# Tuning a minibinder along the edge of a bacterial protein

The surface this minibinder covers is an exposed β-strand, flanked by hydrophobic loop residues and several charged side chains. It belongs to a bacterial DUF6036 domain-containing protein. The 63-residue binder pairs its first strand with that edge and adds contacts from two helices and a second strand. All structures and outcomes here are computed predictions, not measurements.

Target sequence: MLSRDFVEFIELLNSNSVRYLVVGGYAVAFHGHPRYTKDLDVWVQRSPDNAQNLLKALETFGFGSVDITEEDFLKENYVIQLGYPPNRIDLLTSIKGVDFDTCYASKIQADVSGIPIDFIDIDSLKKNKLASGRPQDIADVENLE

Starting binder: HNPFDAAGVKLAFIFRLDTKEGKPSFAVPFPDPNPSEEIIREVRAEAERILEQSYLELKERFQ

Folding the sequences together gives this model.
């Protein structure tokens, strides 16, 4: 079950036509291995139109006066972290081992907490976790098999 | 207990992880246009603590 802040944010992404994929711990839970996770990890497409749409979503979510620009979402290896524990959201422009447009073509859309959510597919998630290589990432791959 | 909840503040932390000179930064969008100096101090102090923790976590994640 996603928190209210997470549901609100995903609804704003959907309503602003943002191209995104939920990755990380919530994606692991979605694919059948629930485990404790505290952050919502959202991978966003690096393109000018997606960056513009994302900025509209951020404005509505309460970050309109923040110095975040379209350029910030066009760069690789960029992270914007919204909020604070326990309701922290990570916006990621890249993750290891996989390409956004390829994963987006294979995305899994599911209704979670009453809203449609776009998830990374299980094979792409495994590739990402293997490329990341941390002990939890390897454990996640093993539990998804 | 949380100064962000008391002030109605949502935080954004900005990390540029692959730049050699990139510094993490944060933004505090106060909904009150005239917050008290005490609220400002409490919010910024806690945000600075969180920034350091988040930076270390993200470096580990992407290194």
């Amino acid at each position: 079950m996603l928190s209210r802040d997470f549901v609100e944010f995903i609804e704003l992404l959907n309503s602003n036509s943002v191209r995104y994929l939920v990755v990380g711990g919530y994606a692991v839970a979605f694919h059948g291995h629930p485990r404790y996770t505290k952050d919502l990890d959202v991978w966003v497409q690096r393109s000018p139109d997606n960056a513009q749409n994302l900025l509209k979503a951020l404005e509505t979510f309460g970050f309109g006066s923040v110095d975040i620009t379209e350029e910030d979402f066009l760069k690789e290896n960029y992270v914007i972290q919204l909020g604070y524990p326990p309701n922290r959201i990570d916006l990621l422009t890249s993750i290891k081992g996989v390409d956004f447009d390829t994963c987006y073509a294979s995305k899994i859309q599911a209704d979670v907490s009453g809203i449609p959510i776009d998830f990374i597919d299980i094979d792409s998630l495994k590739k990402n976790k293997l490329a990341s290589g941390r002990p939890q990432d390897i454990a996640d791959v093993e539990n998804l098999e | 207990h949380n100064p962000f909840d008391a002030a109605g503040v949502k935080l954004a932390f900005i990390f540029r992880l692959d730049t050699k000179e990139g510094k993490p930064s944060f933004a505090v969008p106060f909904p009150d246009p005239n917050p008290s100096e005490e609220i400002i101090r409490e919010v910024r102090a806690e945000a600075e603590r969180i920034l350091e923790q988040s930076y270390l976590e993200l470096k580990e994640r992407f290194q």

Each mutant is built on and compared with the baseline, the best design so far.

## 1. What does S54Q do?

Ser54, in the binder's second helix, hydrogen-bonds to target Gln81 and Arg88.

Prediction: The mutant ranks worse and has no reliable pose. The longer side chain may not fit these particular surroundings.

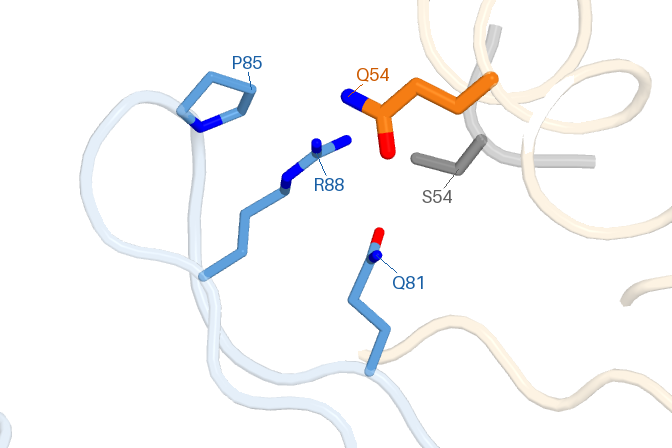
S54Q beside target Gln81 and Arg88, with the old side chain gray, the new one orange and target residues blue. In every panel, a dashed line is a polar contact in that particular model; some don't hold up in repeat predictions, and the text doesn't count them.

## 2. How does N2E+F62S fare?

Binder Asn2, near the N-terminus, rests against target Tyr84. Phe62, in the second helix, covers target Val79 and Leu92.

Prediction: The pair is expected to hurt, and its placement is uncertain. Lost hydrophobic contact could be responsible, but neither mutation is isolated.

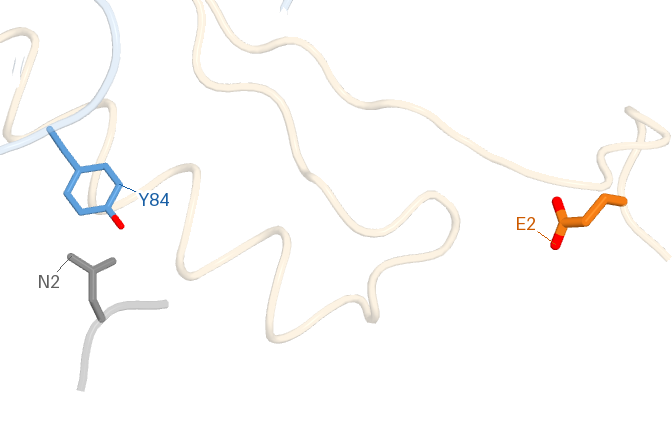
N2E overlaid on the baseline pose, near target Tyr84.

## 3. What about L17H?

Binder Leu17, just past the first strand, shares a backbone hydrogen bond with target Asn77 and touches Val79.

Prediction: Histidine ranks about the same. With no dependable pose, contacts cannot say why, and the baseline stays.

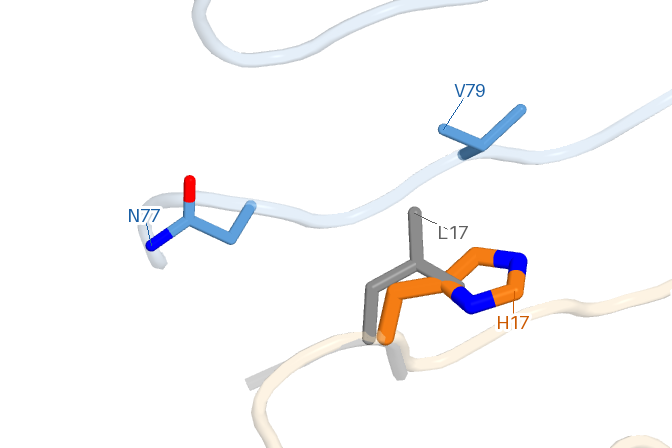
L17H beside target Asn77 and Val79.

## 4. What comes of A12R+F62N?

The binder's first-strand Ala12 lies against target Phe63, while its Phe62 meets target Val79 and Leu92.

Prediction: This mutant ranks worse, with its pose unresolved. Both mutations put polar groups at hydrophobic contacts, so either could be costly.

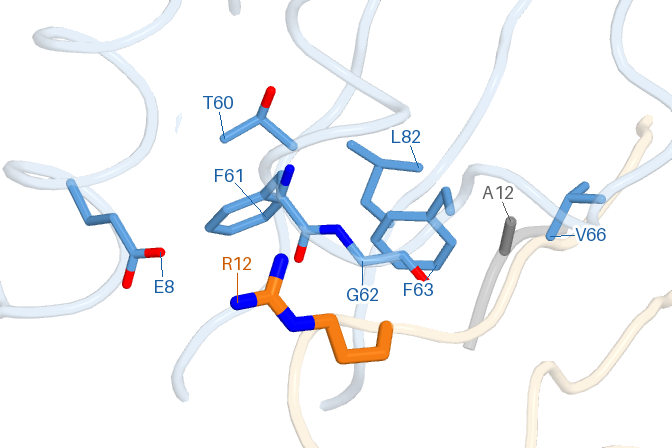
A12R overlaid on the baseline pose, near target Phe63, Val66 and Leu82.

## 5. Does E60M matter?

Glu60, in the binder's second helix, only grazes target Arg134.

Prediction: Methionine is predicted to be harmless, but is not kept. A peripheral position may have little influence, though no trustworthy pose confirms this.

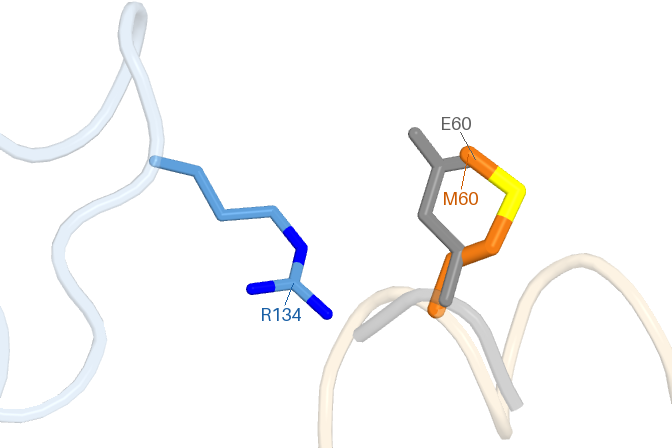
E60M near target Arg134.

## 6. Where does F13R+D18A rank?

Binder Phe13 pairs its backbone with target Gln81, and the binder's loop residue Asp18 contacts target Asn77.

Prediction: It ranks worse and cannot be placed with confidence. A charge amid the paired strand may be unwelcome, although D18A could contribute.

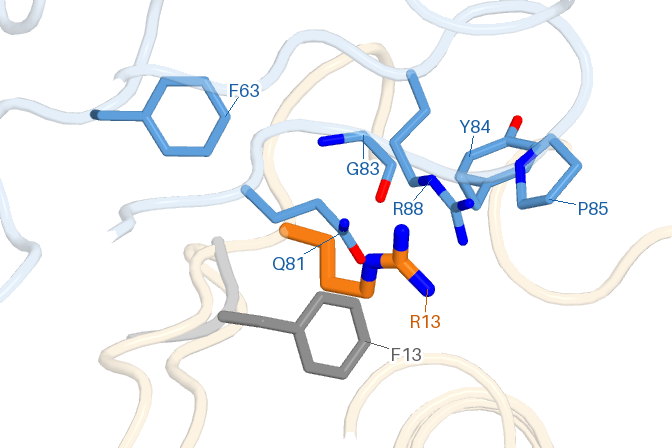
F13R overlaid on the baseline pose, near target Gln81, Tyr84 and Arg88.

## 7. What happens with R16K+L17S?

Arg16, ending the binder's first strand, forms a salt bridge with target Asp72 and leans on Tyr78. Binder Leu17 contacts target Asn77 and Val79.

Prediction: The combination is predicted to be harmful. No clear pose emerges, leaving the cause open.

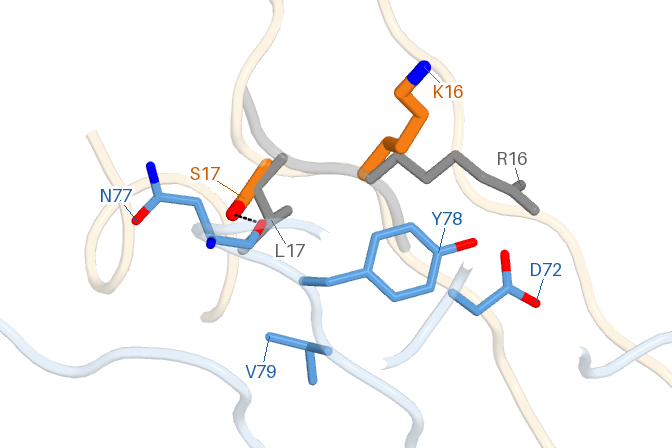
R16K+L17S among target Asp72, Asn77, Tyr78 and Val79.

## 8. How about A12L+E57P?

Binder Ala12 touches target Phe63, and Glu57, in the binder's second helix, makes a salt bridge with target Arg88.

Prediction: These mutations are expected to hurt, and the geometry is uncertain. Proline removes the charge and may disrupt the helix, but leucine's effect cannot be separated.

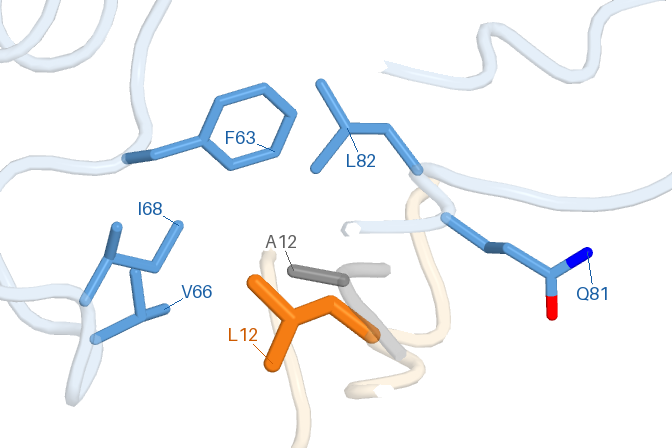
A12L near target Phe63, Val66 and Ile68.

## 9. What does L11A+F13L do?

The binder's strand residues Leu11 and Phe13 make backbone hydrogen bonds with target Gly83 and Gln81, respectively.

Prediction: The ranking is about level, so the baseline stays. Both new residues only brush the target, and binder Pro29 leaves target Phe63. These thinner contacts do not explain the steady result.

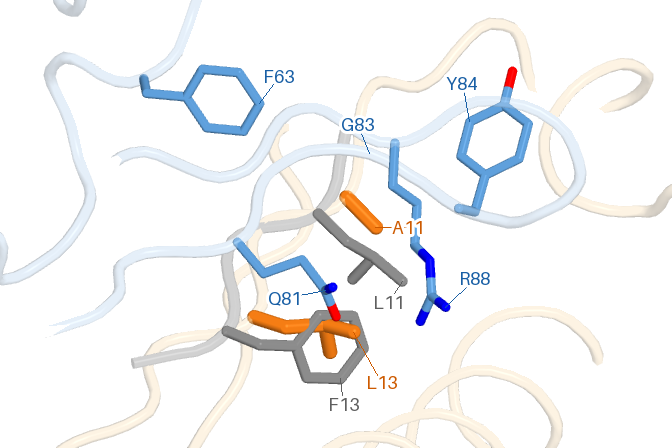
L11A+F13L near target Gln81, Gly83 and Tyr84.

## 10. How does R16D fare?

This reverses the charge of binder Arg16, which pairs with target Asp72 and lies against Tyr78.

Prediction: The mutant ranks better and becomes the baseline. Asp16 keeps the Tyr78 contact without the salt bridge. Binder Ser25 gains a hydrogen bond to the backbone of target Asp67, while binder Lys10 and Ile14 reach target Gly62 and Asp72. Binder Pro29 loses its packing, and Phe62 leaves target Leu92. Removing arginine may let the strands settle more favorably.

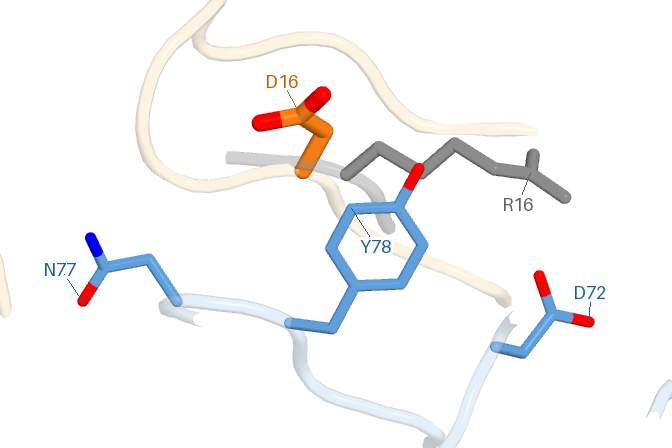
R16D beside target Asp72, Asn77 and Tyr78.

## 11. What comes of S25R+R61D?

The binder's second-strand Ser25 bonds to the backbone of target Asp67. Its second-helix Arg61 forms a salt bridge with target Asp41 and touches the like-charged Arg134.

Prediction: The pair ranks worse. Yet Arg25 keeps the backbone bond and adds salt bridges to target Asp67 and Asp72, while Asp61 pairs with target Arg134. Losing the Asp41 bridge may outweigh these gains, though neither mutation is tested alone.

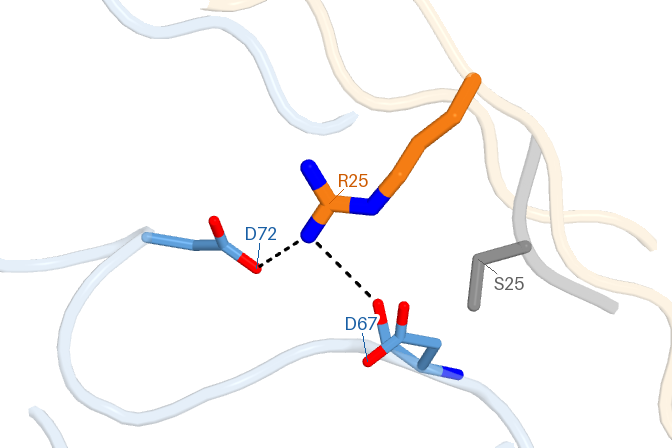
S25R near target Asp67 and Asp72, with the old binder overlaid on the new pose.

## 12. What happens with F13L+S54Q?

Binder Phe13 pairs with the backbone of target Gln81, and binder Ser54 hydrogen-bonds to target Gln81 and Arg88.

Prediction: Together they rank far better and join R16D in the baseline. Leu13 preserves the strand pairing. Gln54 keeps both of serine's partners, bonds to the backbone of target Gly83, and packs against Tyr84 and Arg88. Binder Ala12 shifts from target Phe63 to Val66 and Ile68.

S54Q alone ranks worse on the starting design, and F13L with L11A is neutral. Perhaps the smaller leucine makes room for glutamine, though the R16D background could also matter.

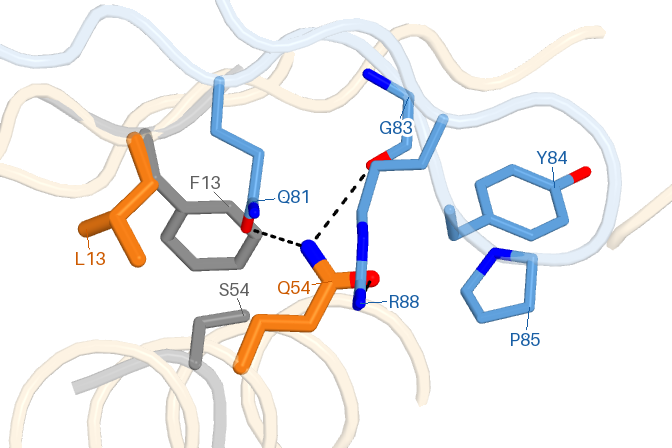
F13L+S54Q among target Gln81, Gly83, Tyr84 and Arg88.

## 13. What about A12V?

Binder Ala12 now sits against target Val66 and Ile68.

Prediction: Valine is expected to make little difference and is not kept. It adds target Phe63 to those contacts, but the binder's second helix loses contacts at Leu58, Arg61 and Phe62, possibly cancelling the gain.

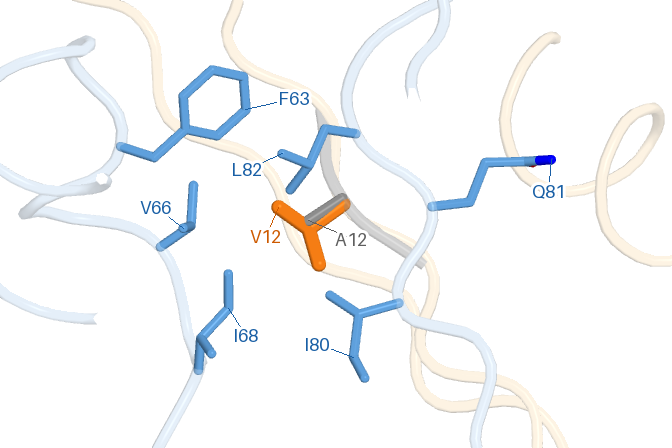
A12V beside target Phe63, Val66 and Ile68.

## 14. Does F15V matter?

Phe15, in the binder's first strand, shares a backbone hydrogen bond with target Val79.

Prediction: The mutant ranks far worse. Val15 retains that bond, but binder Gln54 loses its bond to target Arg88, and binder Leu11 stops packing against target Gly83. The aromatic ring may help position the helix against the strand.

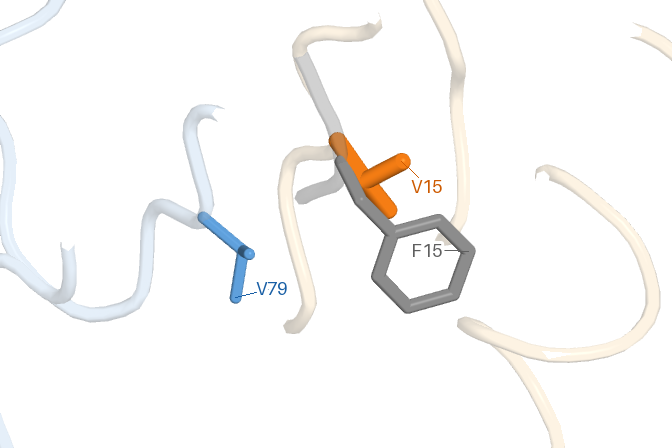
F15V beside target Val79.

## 15. Where does L17N rank?

Binder Leu17 bonds to the backbone of target Asn77 and touches both Asn77 and Val79.

Prediction: It ranks about the same, leaving the baseline unchanged. Asn17 keeps the Asn77 contacts, binder Phe15 takes up packing against target Val79, and binder Lys23 gains a salt bridge to target Asp67. Since histidine is also neutral, the backbone probably matters most here.

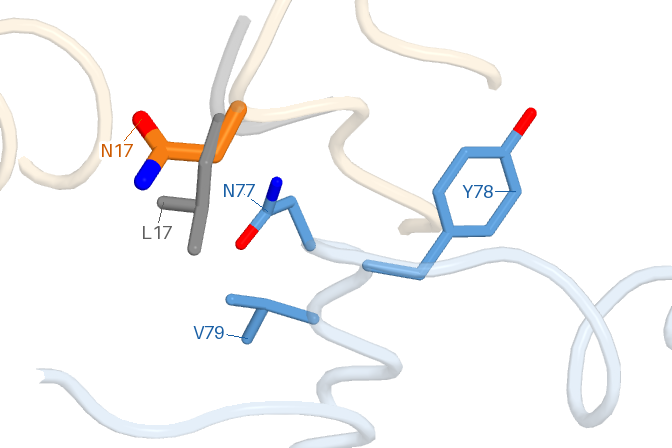
L17N near target Asn77, Tyr78 and Val79.

## 16. What does R61H do?

In this baseline, binder Arg61 forms salt bridges with target Asp41 and Asp90, and its backbone bonds to target Arg134.

Prediction: Histidine is predicted to be very harmful, and no reliable pose results. Shorter and mostly uncharged, it probably cannot satisfy the two acids.

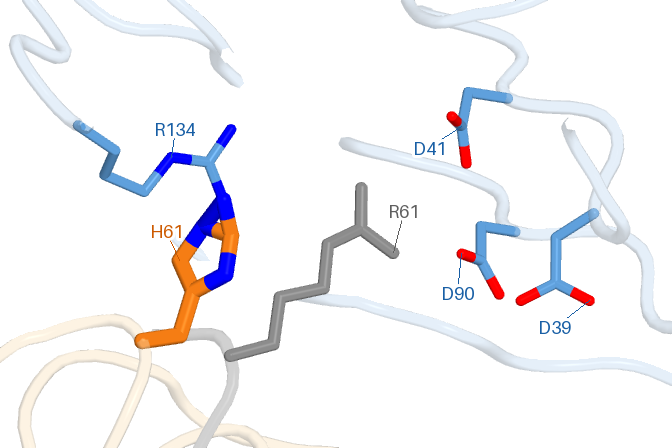
R61H among target Asp39, Asp41, Asp90 and Arg134.

## 17. How about F4H+F26D?

The binder's first-helix Phe4 rests on target Tyr84, while its second-strand Phe26 only skims target Val66.

Prediction: The pair is expected to hurt greatly, and its placement is unresolved. Weaker aromatic packing or a destabilized binder fold could each explain this.

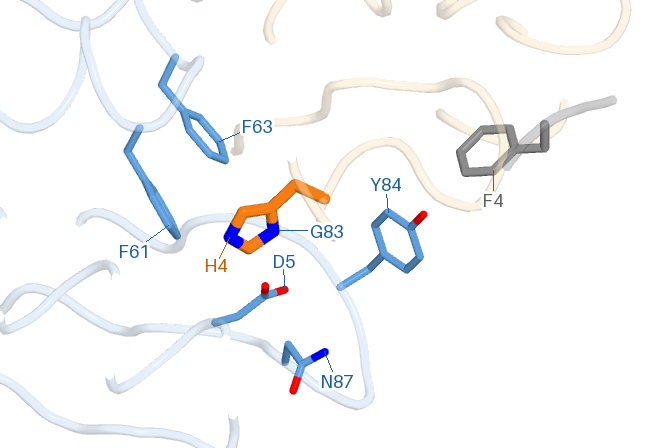
F4H overlaid on the baseline pose, near target Phe61, Phe63 and Tyr84.

## What this target wants

The best design is R16D+F13L+S54Q, which ranks far better than the start and has a confidently predicted interface.

Final binder: HNPFDAAGVKLALIFDLDTKEGKPSFAVPFPDPNPSEEIIREVRAEAERILEQQYLELKERFQ

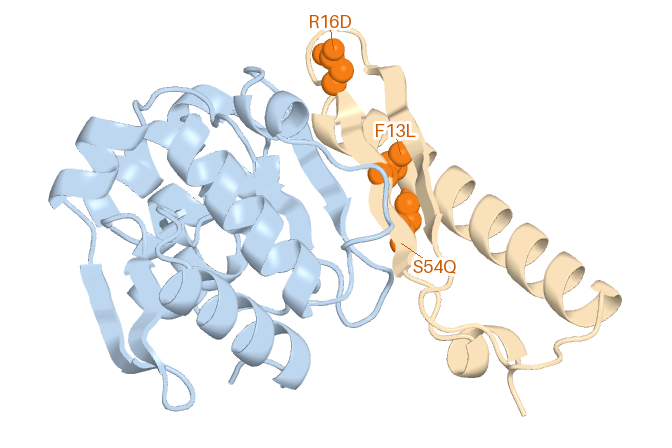
The final complex, with the target pale blue, the binder pale orange and the mutated side chains as orange spheres.

The predictions favor strand pairing as the foundation: binder positions 11, 13, 15 and 17 make backbone bonds to target Gly83, Gln81, Val79 and Asn77. Between them, a small hydrophobic residue at 12 and isoleucine at 14 cover the patch around target Val66, Ile68 and Tyr78. Binder position 15 favors phenylalanine over valine, and 16 favors aspartate over arginine, while 17 tolerates histidine or asparagine.

On the binder's second helix, the predictions favor Gln54 for reaching target Gln81, Gly83 and Arg88, in company with binder Leu13 and Asp16. Position 61 appears to need a long, positive side chain for target Asp41 and Asp90. The best design also retains binder Phe4 against target Tyr84, Glu57 against target Arg88, and Phe62 against target Val79.

Double mutants suggest, less firmly, avoiding arginine at binder positions 12 and 13, proline at 57, and polar replacements for Phe4, Phe26 or Phe62. Extra salt bridges alone are a poor guide to predicted binding here, so each mutation is best judged together with its neighbors.